# Designing a helical minibinder against a DUF559 domain

A tryptophan on one of the target's helices marks this binding site, with leucines, a phenylalanine and several arginines around it. The target is a DUF559 domain-containing protein from Alphaproteobacteria, and the binder is a 64-residue miniprotein that meets it with two helices.

Target sequence: MSRSDRAAARNVAVLRARALRRTPSLPEGLLWQVLRTRPGDLKFRFQHPFERCTVDFYCPAARMVVEVDGDSHTMGSNPQRDAARDRWLATKGLHVLRFDAADVLRDVESVLRAILLAARR

Starting binder: SDKERLVKKYSKKNRKRFKKLAELDESGEDDEEAVEEIMSKLVKTIKEFQKKYRRLEREERRRQ

A model of the two together, with the target as the first chain:
């Protein structure tokens, strides 16, 4: 396939994944509400698909993934699967931050501050 | 528990708002008025929720 054909195929896959997105859980929605405002002039994408997984939040400029753990709407909180997923994302040059759902529920602004701090590194 | 009931209540209360916000973001057709209306309601609801959630956590710590 030509370079333009591969780019078009990736765009179609992204659009299909967006059409299949699930309804956010409360902790995901709380975090999305603040991340959607382009905090620190950073664009975050909600439920962004990659080849082998869909991540809760993705910031391309920081090459950062943000995940909320303990959410019943995710694949579950299996530490072995989380570690394998994080390793795969690292092979793509992505930095993964992981927050407990309880921390988001308690203080979403504190979670936001941690995300922005990590994005500057 | 009381925290679990609160989470369930606010999850149900805001389910359609989060779903609509995600749909508007994905479509690329920004209805700025619709987004602003949803965001205004979400900001208010989030503040309400977090105040109640923190209170319940403080109450739990006192009992332990």
């Amino acid at each position: 396939m030509s370079r333009s054909d591969r780019a078009a195929a990736r765009n179609v896959a992204v659009l299909r994944a967006r059409a299949l997105r699930r309804t956010p859980s409360l902790p995901e929605g709380l975090l999305w509400q603040v991340l959607r405002t382009r905090p620190g002039d950073l664009k975050f994408r909600f439920q962004h698909p990659f080849e082998r997984c869909t991540v809760d939040f993705y910031c391309p400029a920081a090459r950062m993934v943000v995940e909320v753990d303990g959410d019943s709407h995710t694949m579950g909180s299996n530490p072995q699967r989380d570690a394998a997923r994080d390793r795969w994302l690292a092979t793509k040059g992505l930095h993964v931050l992981r927050f407990d759902a309880a921390d988001v529920l308690r203080d979403v602004e504190s979670v936001l501050r941690a995300i922005l701090l990590a994005a500057r590194r | 528990s009381d925290k679990e009931r609160l989470v369930k209540k606010y999850s149900k209360k805001n389910r359609k708002r989060f779903k609509k916000l995600a749909e508007l973001d994905e479509s690329g057709e920004d209805d700025e008025e619709a987004v602003e209306e949803i965001m205004s309601k979400l900001v208010k609801t989030i503040k309400e929720f977090q105040k109640k959630y923190r209170r319940l956590e403080r109450e739990e710590r006192r009992r332990q």

Every structure here, and every gain, loss or tie, is a computational estimate rather than a measurement. Each mutant is made from, and compared with, the best design so far, called the template. Mutations always refer to the binder.

## 1. Val7→Tyr and Leu21→Tyr

In the first helix, Val7 grazes the target's Leu26 and Leu105, while Leu21 rests against its Trp32 and Arg36. Versus the template, the mutant is predicted to bind far worse.

Tyr7 reaches the target's Leu26, Pro27 and Leu105, but Tyr21 finds no stable partner, and the binder shifts. The larger rings may not fit the original arrangement, though neither can be blamed alone.

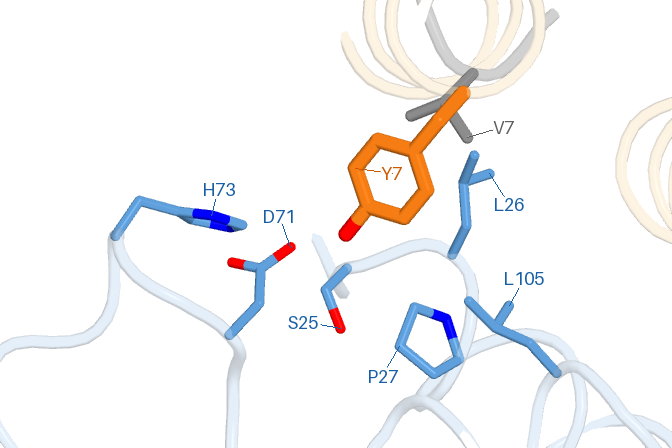
Val7→Tyr near the target's Leu26, Pro27 and Leu105, with the old binder overlaid on the new pose; old side chains are gray, new ones orange and target residues blue. Dashes in these pictures mark polar contacts in a single prediction; the text follows the consensus of the predictions, so the two can differ.

## 2. Arg15→Gly and Glu26→Trp

Arg15 brushes the target's Thr23. Glu26 hydrogen-bonds to the target's Arg18 backbone and pairs with its Arg21. Against the template, predicted binding is roughly a tie.

Trp26 lies against the target's Leu20, Arg21, Phe46 and Gln47, while the binder's Asp25 loses its salt bridge to target Arg36. New packing may simply offset lost charge pairing.

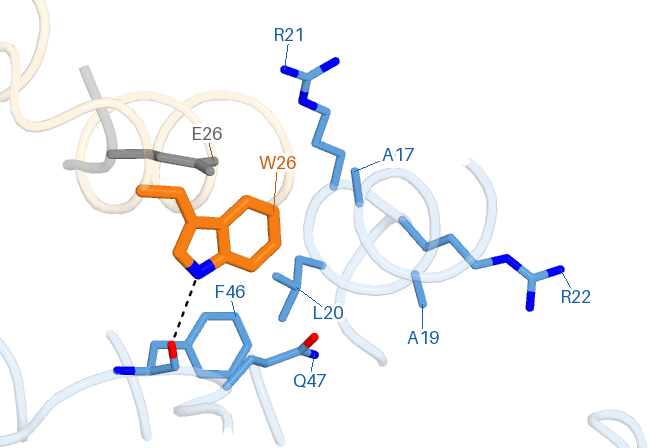
Glu26→Trp among the target's Leu20, Arg21, Phe46 and Gln47.

## 3. Arg15→Asn and Gln50→Arg

Arg15 again starts at the edge of target Thr23, and Gln50, in the second helix, hydrogen-bonds to the backbone of the target's Val104 and Leu105. With these mutations, predicted affinity slips.

Asn15 settles against Thr23, and Arg50 trades the backbone bonds for a salt bridge with target Glu109. An exposed ion pair may be poor compensation for well-placed hydrogen bonds.

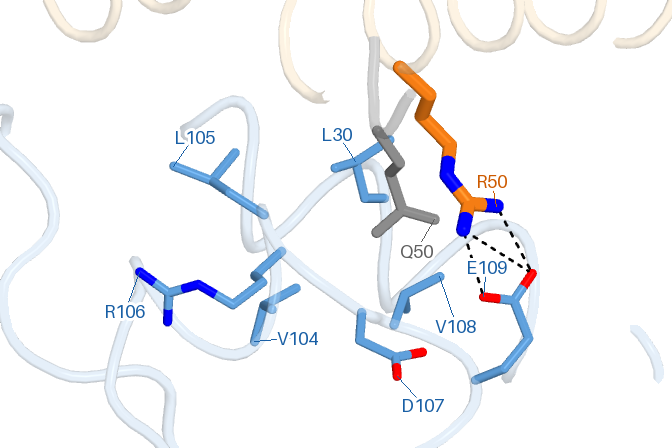
Gln50→Arg near the target's Val104, Leu105 and Glu109.

## 4. Phe18→Leu and Ala22→Lys

Phe18 covers the target's Pro24, Leu26 and Gly29, and Ala22 touches its Phe46. The predicted outcome is a large loss of affinity.

The mutant has no reliable placement on the target. Branched leucine may fit the shallow surface poorly, or lysine may be unwelcome near the target's arginines.

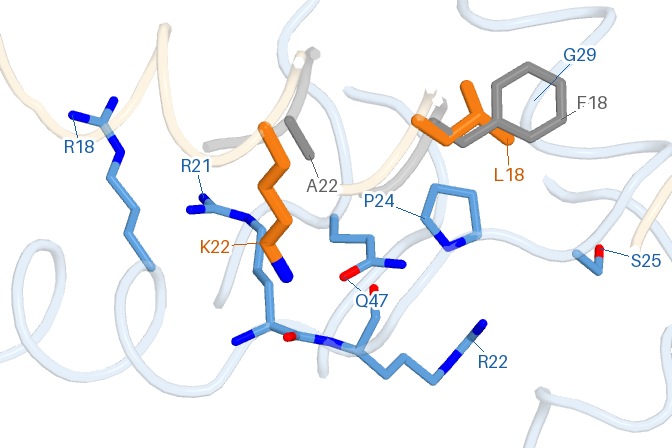
Phe18→Leu and Ala22→Lys overlaid on the earlier pose, near the target's Arg21, Arg22, Pro24 and Gly29.

## 5. Phe18→Met and Tyr53→Phe

Phe18 sits over the target's Pro24, Leu26 and Gly29, while Tyr53 leans on its Leu105 and Arg106. Relative to the template, the pair seems to strongly disfavor complex formation in the model.

No dependable pose emerges. Both mutations keep hydrophobic character, but one removes a ring and the other a hydroxyl, and their effects cannot be separated here.

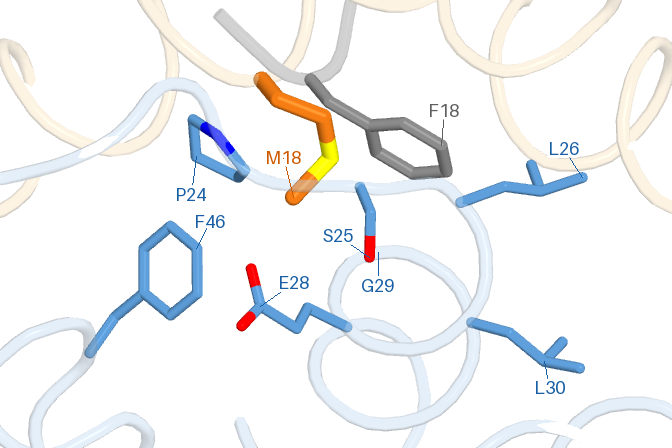
Phe18→Met beside the target's Pro24, Leu26 and Gly29.

## 6. Val43→Ser and Tyr53→Glu

Val43 only skims the target's Gln33, and Tyr53 lies along its Leu105 and Arg106. If tested, this mutant is expected to come out far behind the template.

Its position on the target is uncertain. Glutamate could in principle pair with Arg106 but offers little cover for Leu105. Serine, which favors helices only weakly, may also contribute.

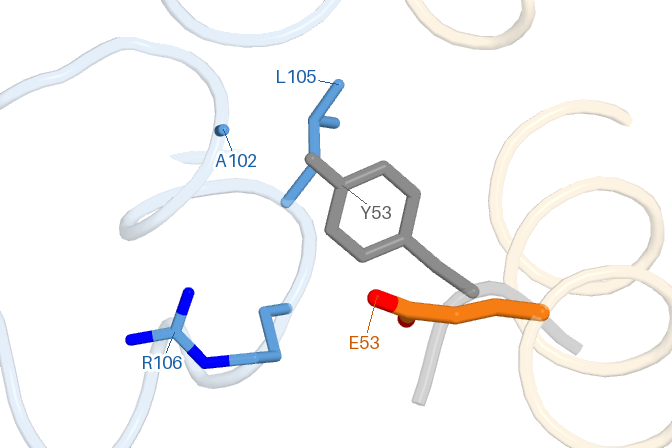
Tyr53→Glu near the target's Ala102, Leu105 and Arg106.

## 7. Val43→Lys

Val43, with its marginal contact to target Gln33, now changes alone. Versus the template, the mutant is predicted to bind better, and it becomes the new template.

Lys43 is just as marginal, so the contacts do not explain the gain. Lysine may suit an exposed helical position better than β-branched valine.

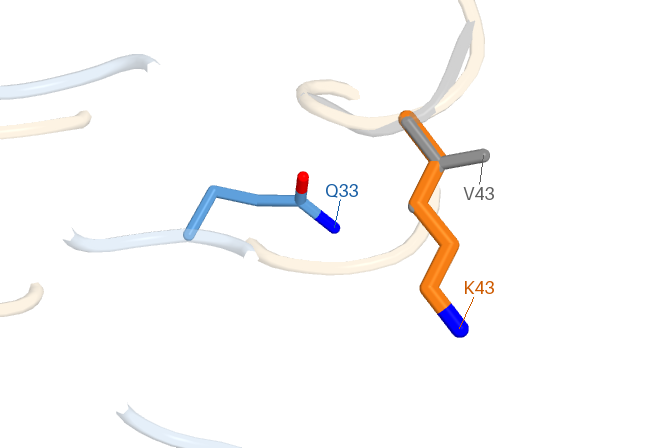
Val43→Lys beside the target's Gln33, with the old binder overlaid on the new pose.

## 8. Tyr10→Ala and Phe49→Leu

Tyr10 and Phe49 both press on the target's Leu26, and Phe49 also meets its Leu30 and Leu105. In predicted binding, the advantage goes to the template by a wide margin.

The mutant cannot be placed with confidence. Shrinking both aromatic residues probably leaves the leucine patch poorly covered.

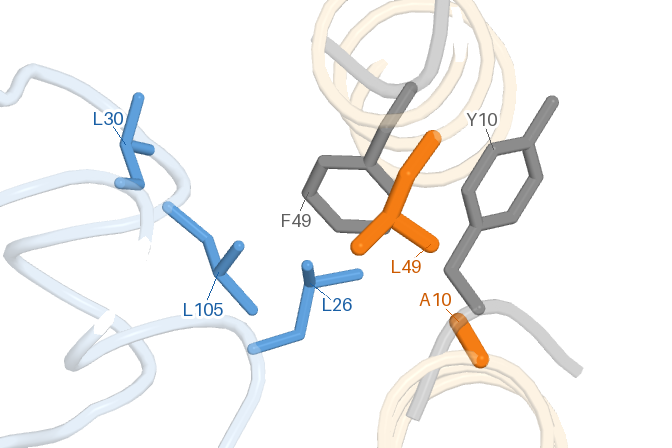
Tyr10→Ala and Phe49→Leu around the target's Leu26, Leu30 and Leu105.

## 9. Ser1→Asn and Glu29→Asp

Neither loop residue has a lasting contact with the target. With these mutations, predicted affinity is essentially preserved, and the template stays.

The replacements also stay clear, although the binder's Arg15 loses contact with target Thr23. Conservative changes outside the interface plausibly matter little.

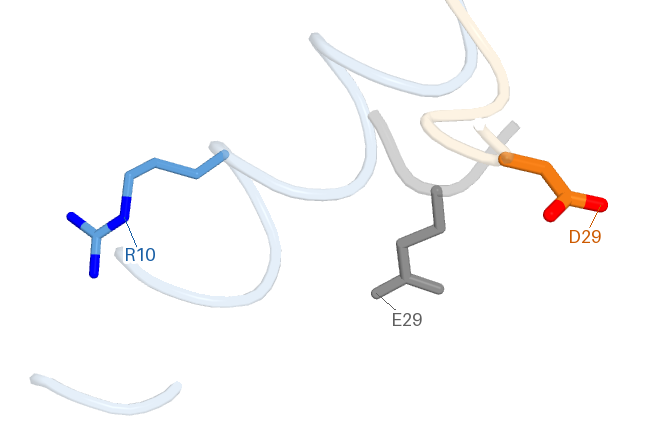
Glu29→Asp with the target's Arg10.

## 10. Leu21→Tyr and Arg54→His

Leu21 contacts the target's Trp32 and Arg36. Arg54 bonds to the target's Arg106 backbone and pairs with its Asp107. The prediction is a large loss of affinity.

No trustworthy pose is found. Histidine is shorter than arginine and mostly uncharged, but Tyr21 is also suspect, having appeared in mutant 1.

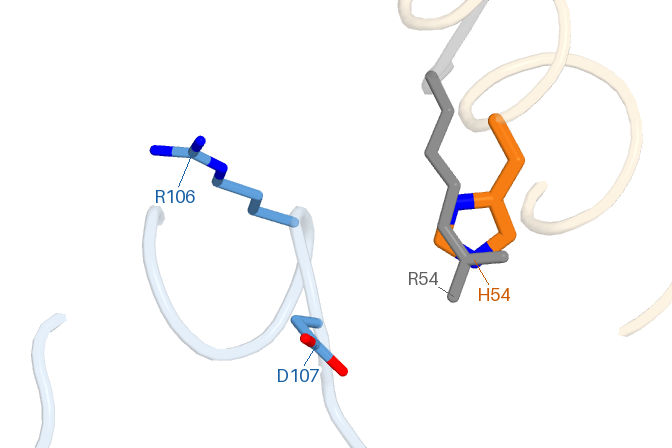
Arg54→His near the target's Arg106 and Asp107.

## 11. Val35→Ala and Ile46→Phe

In the second helix, Val35 grazes target Arg36, and Ile46 contacts the target's Leu30 and Gln33. Relative to the template, the pair is predicted to favor complex formation, and both mutations are carried forward.

Ala35 remains peripheral. The binder's Phe46 keeps the old partners and adds the target's Leu26 and Gly29. Glycine, lacking a side chain, leaves room for a ring, which may explain the gain, although Ala35 could contribute.

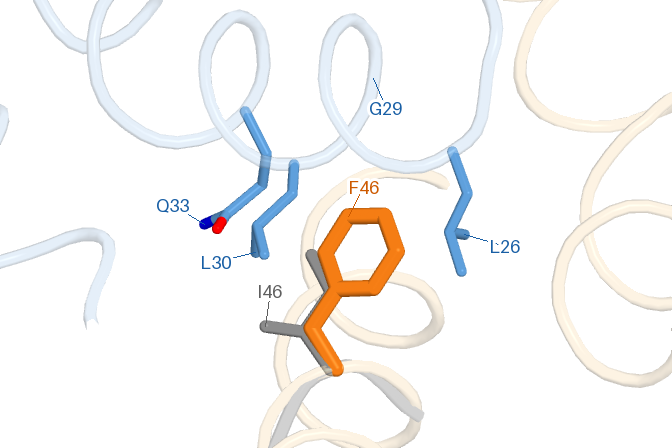
Ile46→Phe against the target's Leu26, Gly29, Leu30 and Gln33.

## 12. Met39→Asn

Met39 lies across the target's Gln33 and Arg36. If tested, the mutant is expected to finish behind the template.

The shorter Asn39 touches only Gln33, and the binder's Arg54 loses its salt bridge to target Asp107. In this setting, asparagine seems to give up packing without gaining a hydrogen bond.

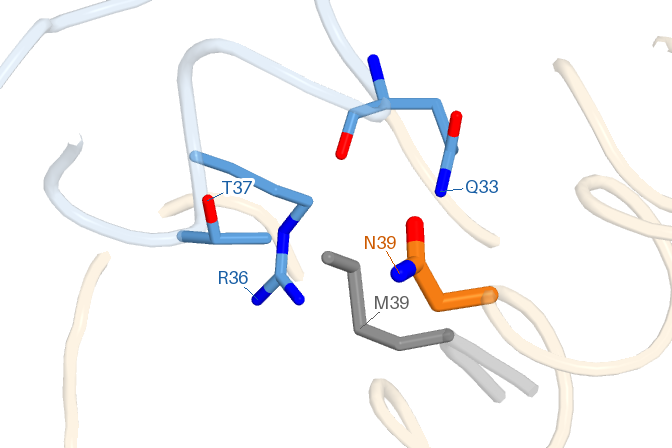
Met39→Asn near the target's Gln33, Arg36 and Thr37.

## 13. Ala22→Val and Glu26→Asp

In the current template, Ala22 brushes the target's Arg22 and Trp32, and Glu26 pairs with that arginine. The mutant is predicted to bind about as well as the template, which is kept.

Val22 reaches the target's Pro24 and Phe46, while Asp26 pairs with its Arg21. Neighboring arginines apparently offer interchangeable partners for an acid.

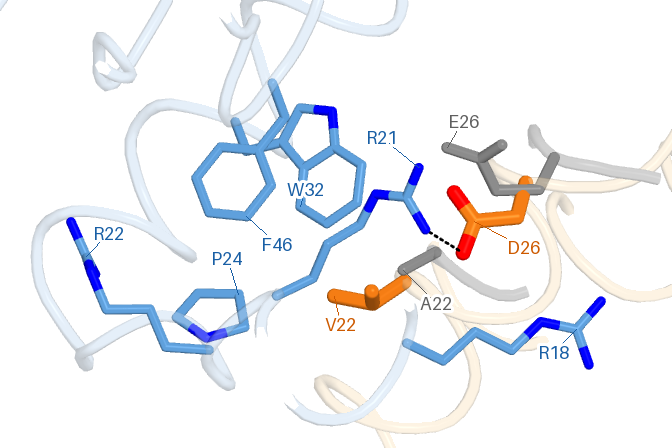
Ala22→Val and Glu26→Asp near the target's Arg21, Arg22, Pro24 and Phe46.

## 14. Glu26→Pro

Glu26, near the end of the first helix, forms a salt bridge with target Arg22. In predicted binding, the template has the advantage.

Pro26 touches target Trp32, but the binder's Val7, Phe18 and Leu21 all lose contacts. Since the tryptophan mutant tolerates losing this charge, proline's distortion of the helix is the likelier cause.

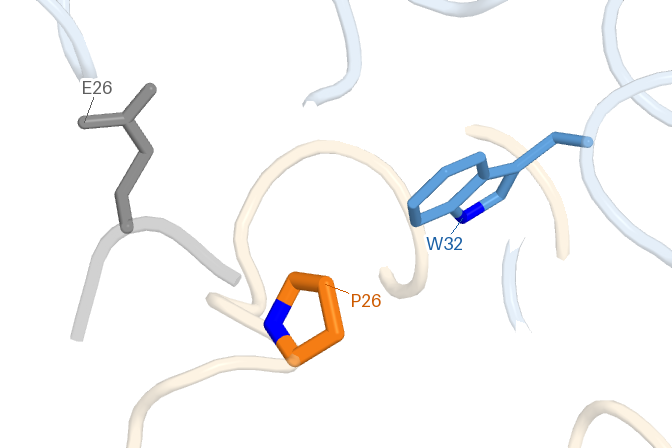
Glu26→Pro beside the target's Trp32, with the old binder overlaid on the new pose.

## 15. Ala22→Trp and Glu57→Val

Ala22 lightly touches the target's Arg22 and Trp32, while Glu57 lies against its Arg106 in a salt bridge. With these mutations, predicted affinity falls steeply.

Trp22 meets the target's Arg21, Pro24 and Phe46, but the binder's Leu21 and Asp25 let go of target Arg36. Val57 makes no lasting contact. Crowding at one end and a lost ion pair at the other may both count.

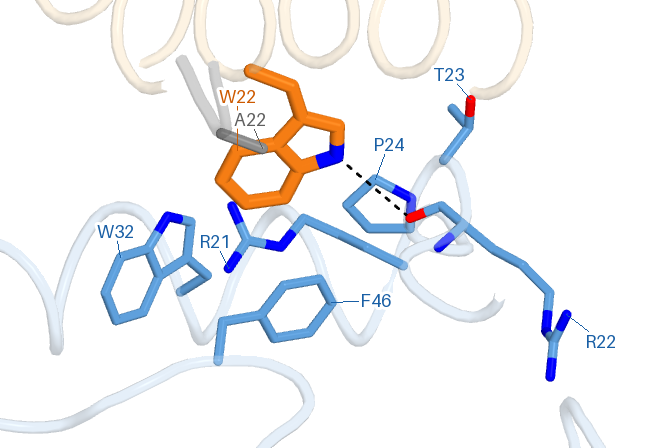
Ala22→Trp among the target's Arg21, Pro24, Trp32 and Phe46.

## 16. Met39→Ile and Gln50→Glu

Met39 spans the target's Gln33 and Arg36. Gln50 touches target Leu30 and bonds to the backbone of target Leu105. The predicted outcome is a large loss of affinity.

The model gives no convincing pose. Glutamate cannot donate a hydrogen bond to a backbone carbonyl as glutamine can, a plausible cause, although Ile39 is not cleared.

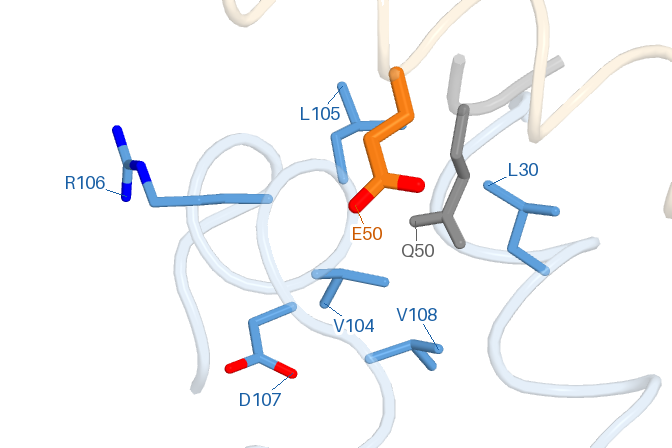
Gln50→Glu near the target's Leu30, Val104 and Leu105.

## 17. Asp25→Tyr and Ala35→Lys

Asp25 pairs with the target's Arg36, which Ala35 only skims. Relative to the template, the pair is predicted to disfavor complex formation.

Tyr25 contacts the target's Arg21, Trp32 and Phe46, and Lys35 stays peripheral. The Asp25 salt bridge goes, as do contacts from the binder's Val7, Phe18 and Leu21, suggesting that local gains come at the expense of the helix's overall fit.

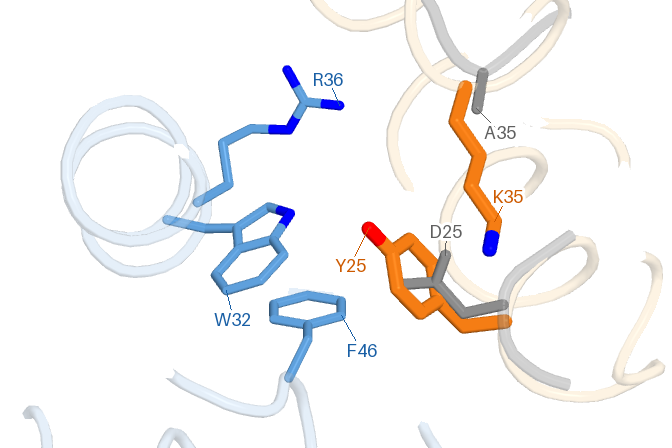
Asp25→Tyr and Ala35→Lys near the target's Trp32, Arg36 and Phe46, with the old binder overlaid on the new pose.

## 18. Ala22→Tyr and Glu57→Gln

Ala22 sits at the fringe of the target's Arg22 and Trp32, and Glu57 pairs with its Arg106. If tested, the mutant is expected to trail the template.

Tyr22 rests on the target's Arg22 and Phe46. Gln57 still touches Arg106 but cannot form a salt bridge. As in mutant 15, added bulk and lost charge are confounded.

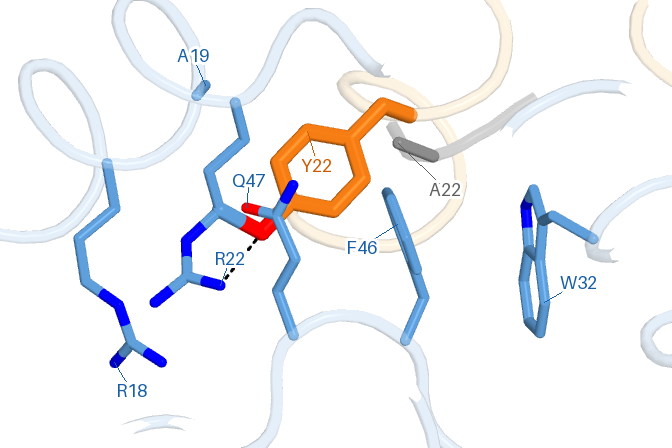
Ala22→Tyr near the target's Arg22, Trp32 and Phe46.

## 19. Phe18→Met and Met39→Asn

Phe18 now contacts the target's Pro24 and Gly29, and Met39 its Gln33 and Arg36. Versus the template, the mutant is predicted to bind better, and both mutations are kept.

Met18 adds the target's Ser25 and Leu26. Asn39 retains both partners and hydrogen-bonds to the Gln33 backbone, while the binder's Asp25 engages target Trp32. Asn39 alone loses ground in mutant 12, so Met18 makes the difference here, perhaps because its flexible chain lets both helices settle. Yet Met18 fares poorly in mutant 5, alongside Phe53 on an earlier template: context matters.

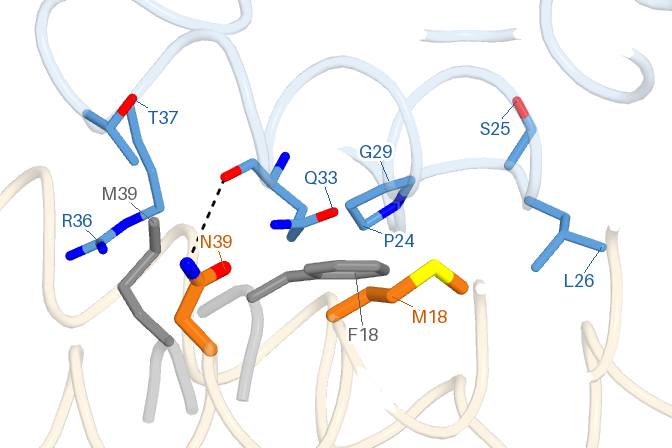
Phe18→Met and Met39→Asn along the target's Pro24, Ser25, Leu26, Gly29, Gln33 and Arg36.

## What this target wants

Mutant 19 is the best design overall, carrying Phe18→Met, Val35→Ala, Met39→Asn, Val43→Lys and Ile46→Phe. Its interface is modelled with confidence, and its predicted binding is far better than the starting binder's.

Final binder: SDKERLVKKYSKKNRKRMKKLAELDESGEDDEEAAEEINSKLKKTFKEFQKKYRRLEREERRRQ

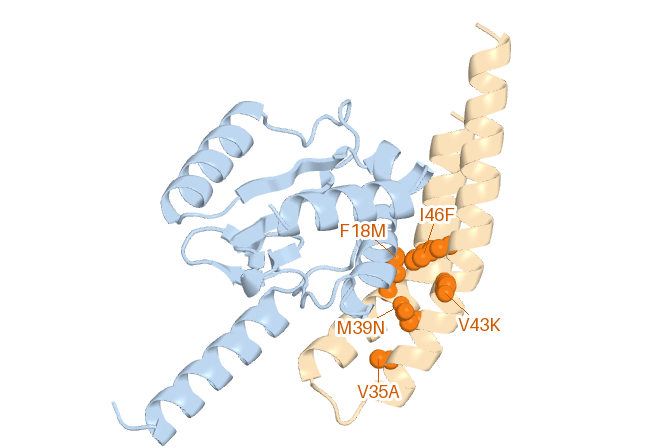
The final complex, with the target pale blue, the binder pale orange and side chains that differ from the start as orange spheres.

The predictions favor hydrophobic cover for the target's Leu26, Gly29, Leu30 and Leu105, supplied by the binder's aromatic Tyr10, Phe46, Phe49 and Tyr53 and its flexible Met18. Around the target's Trp32 and Phe46, they favor leucine at binder position 21 and a small residue at 22.

At the polar rim, they favor the binder's Asp25 and Glu57 opposite target Arg36 and Arg106, and its Gln50 and Arg54 bonding to the target backbone. Binder position 43 benefits from lysine, and 39 accepts asparagine in the company of Met18. Position 26 tolerates either acid or tryptophan.

They disfavor proline at binder position 26. Less certainly, because these mutations come in pairs, they disfavor tyrosine at 21, bulky residues at 22, charge at 50, loss of the acid at 25 or 57, and trimming the aromatic residues at 10, 49 and 53.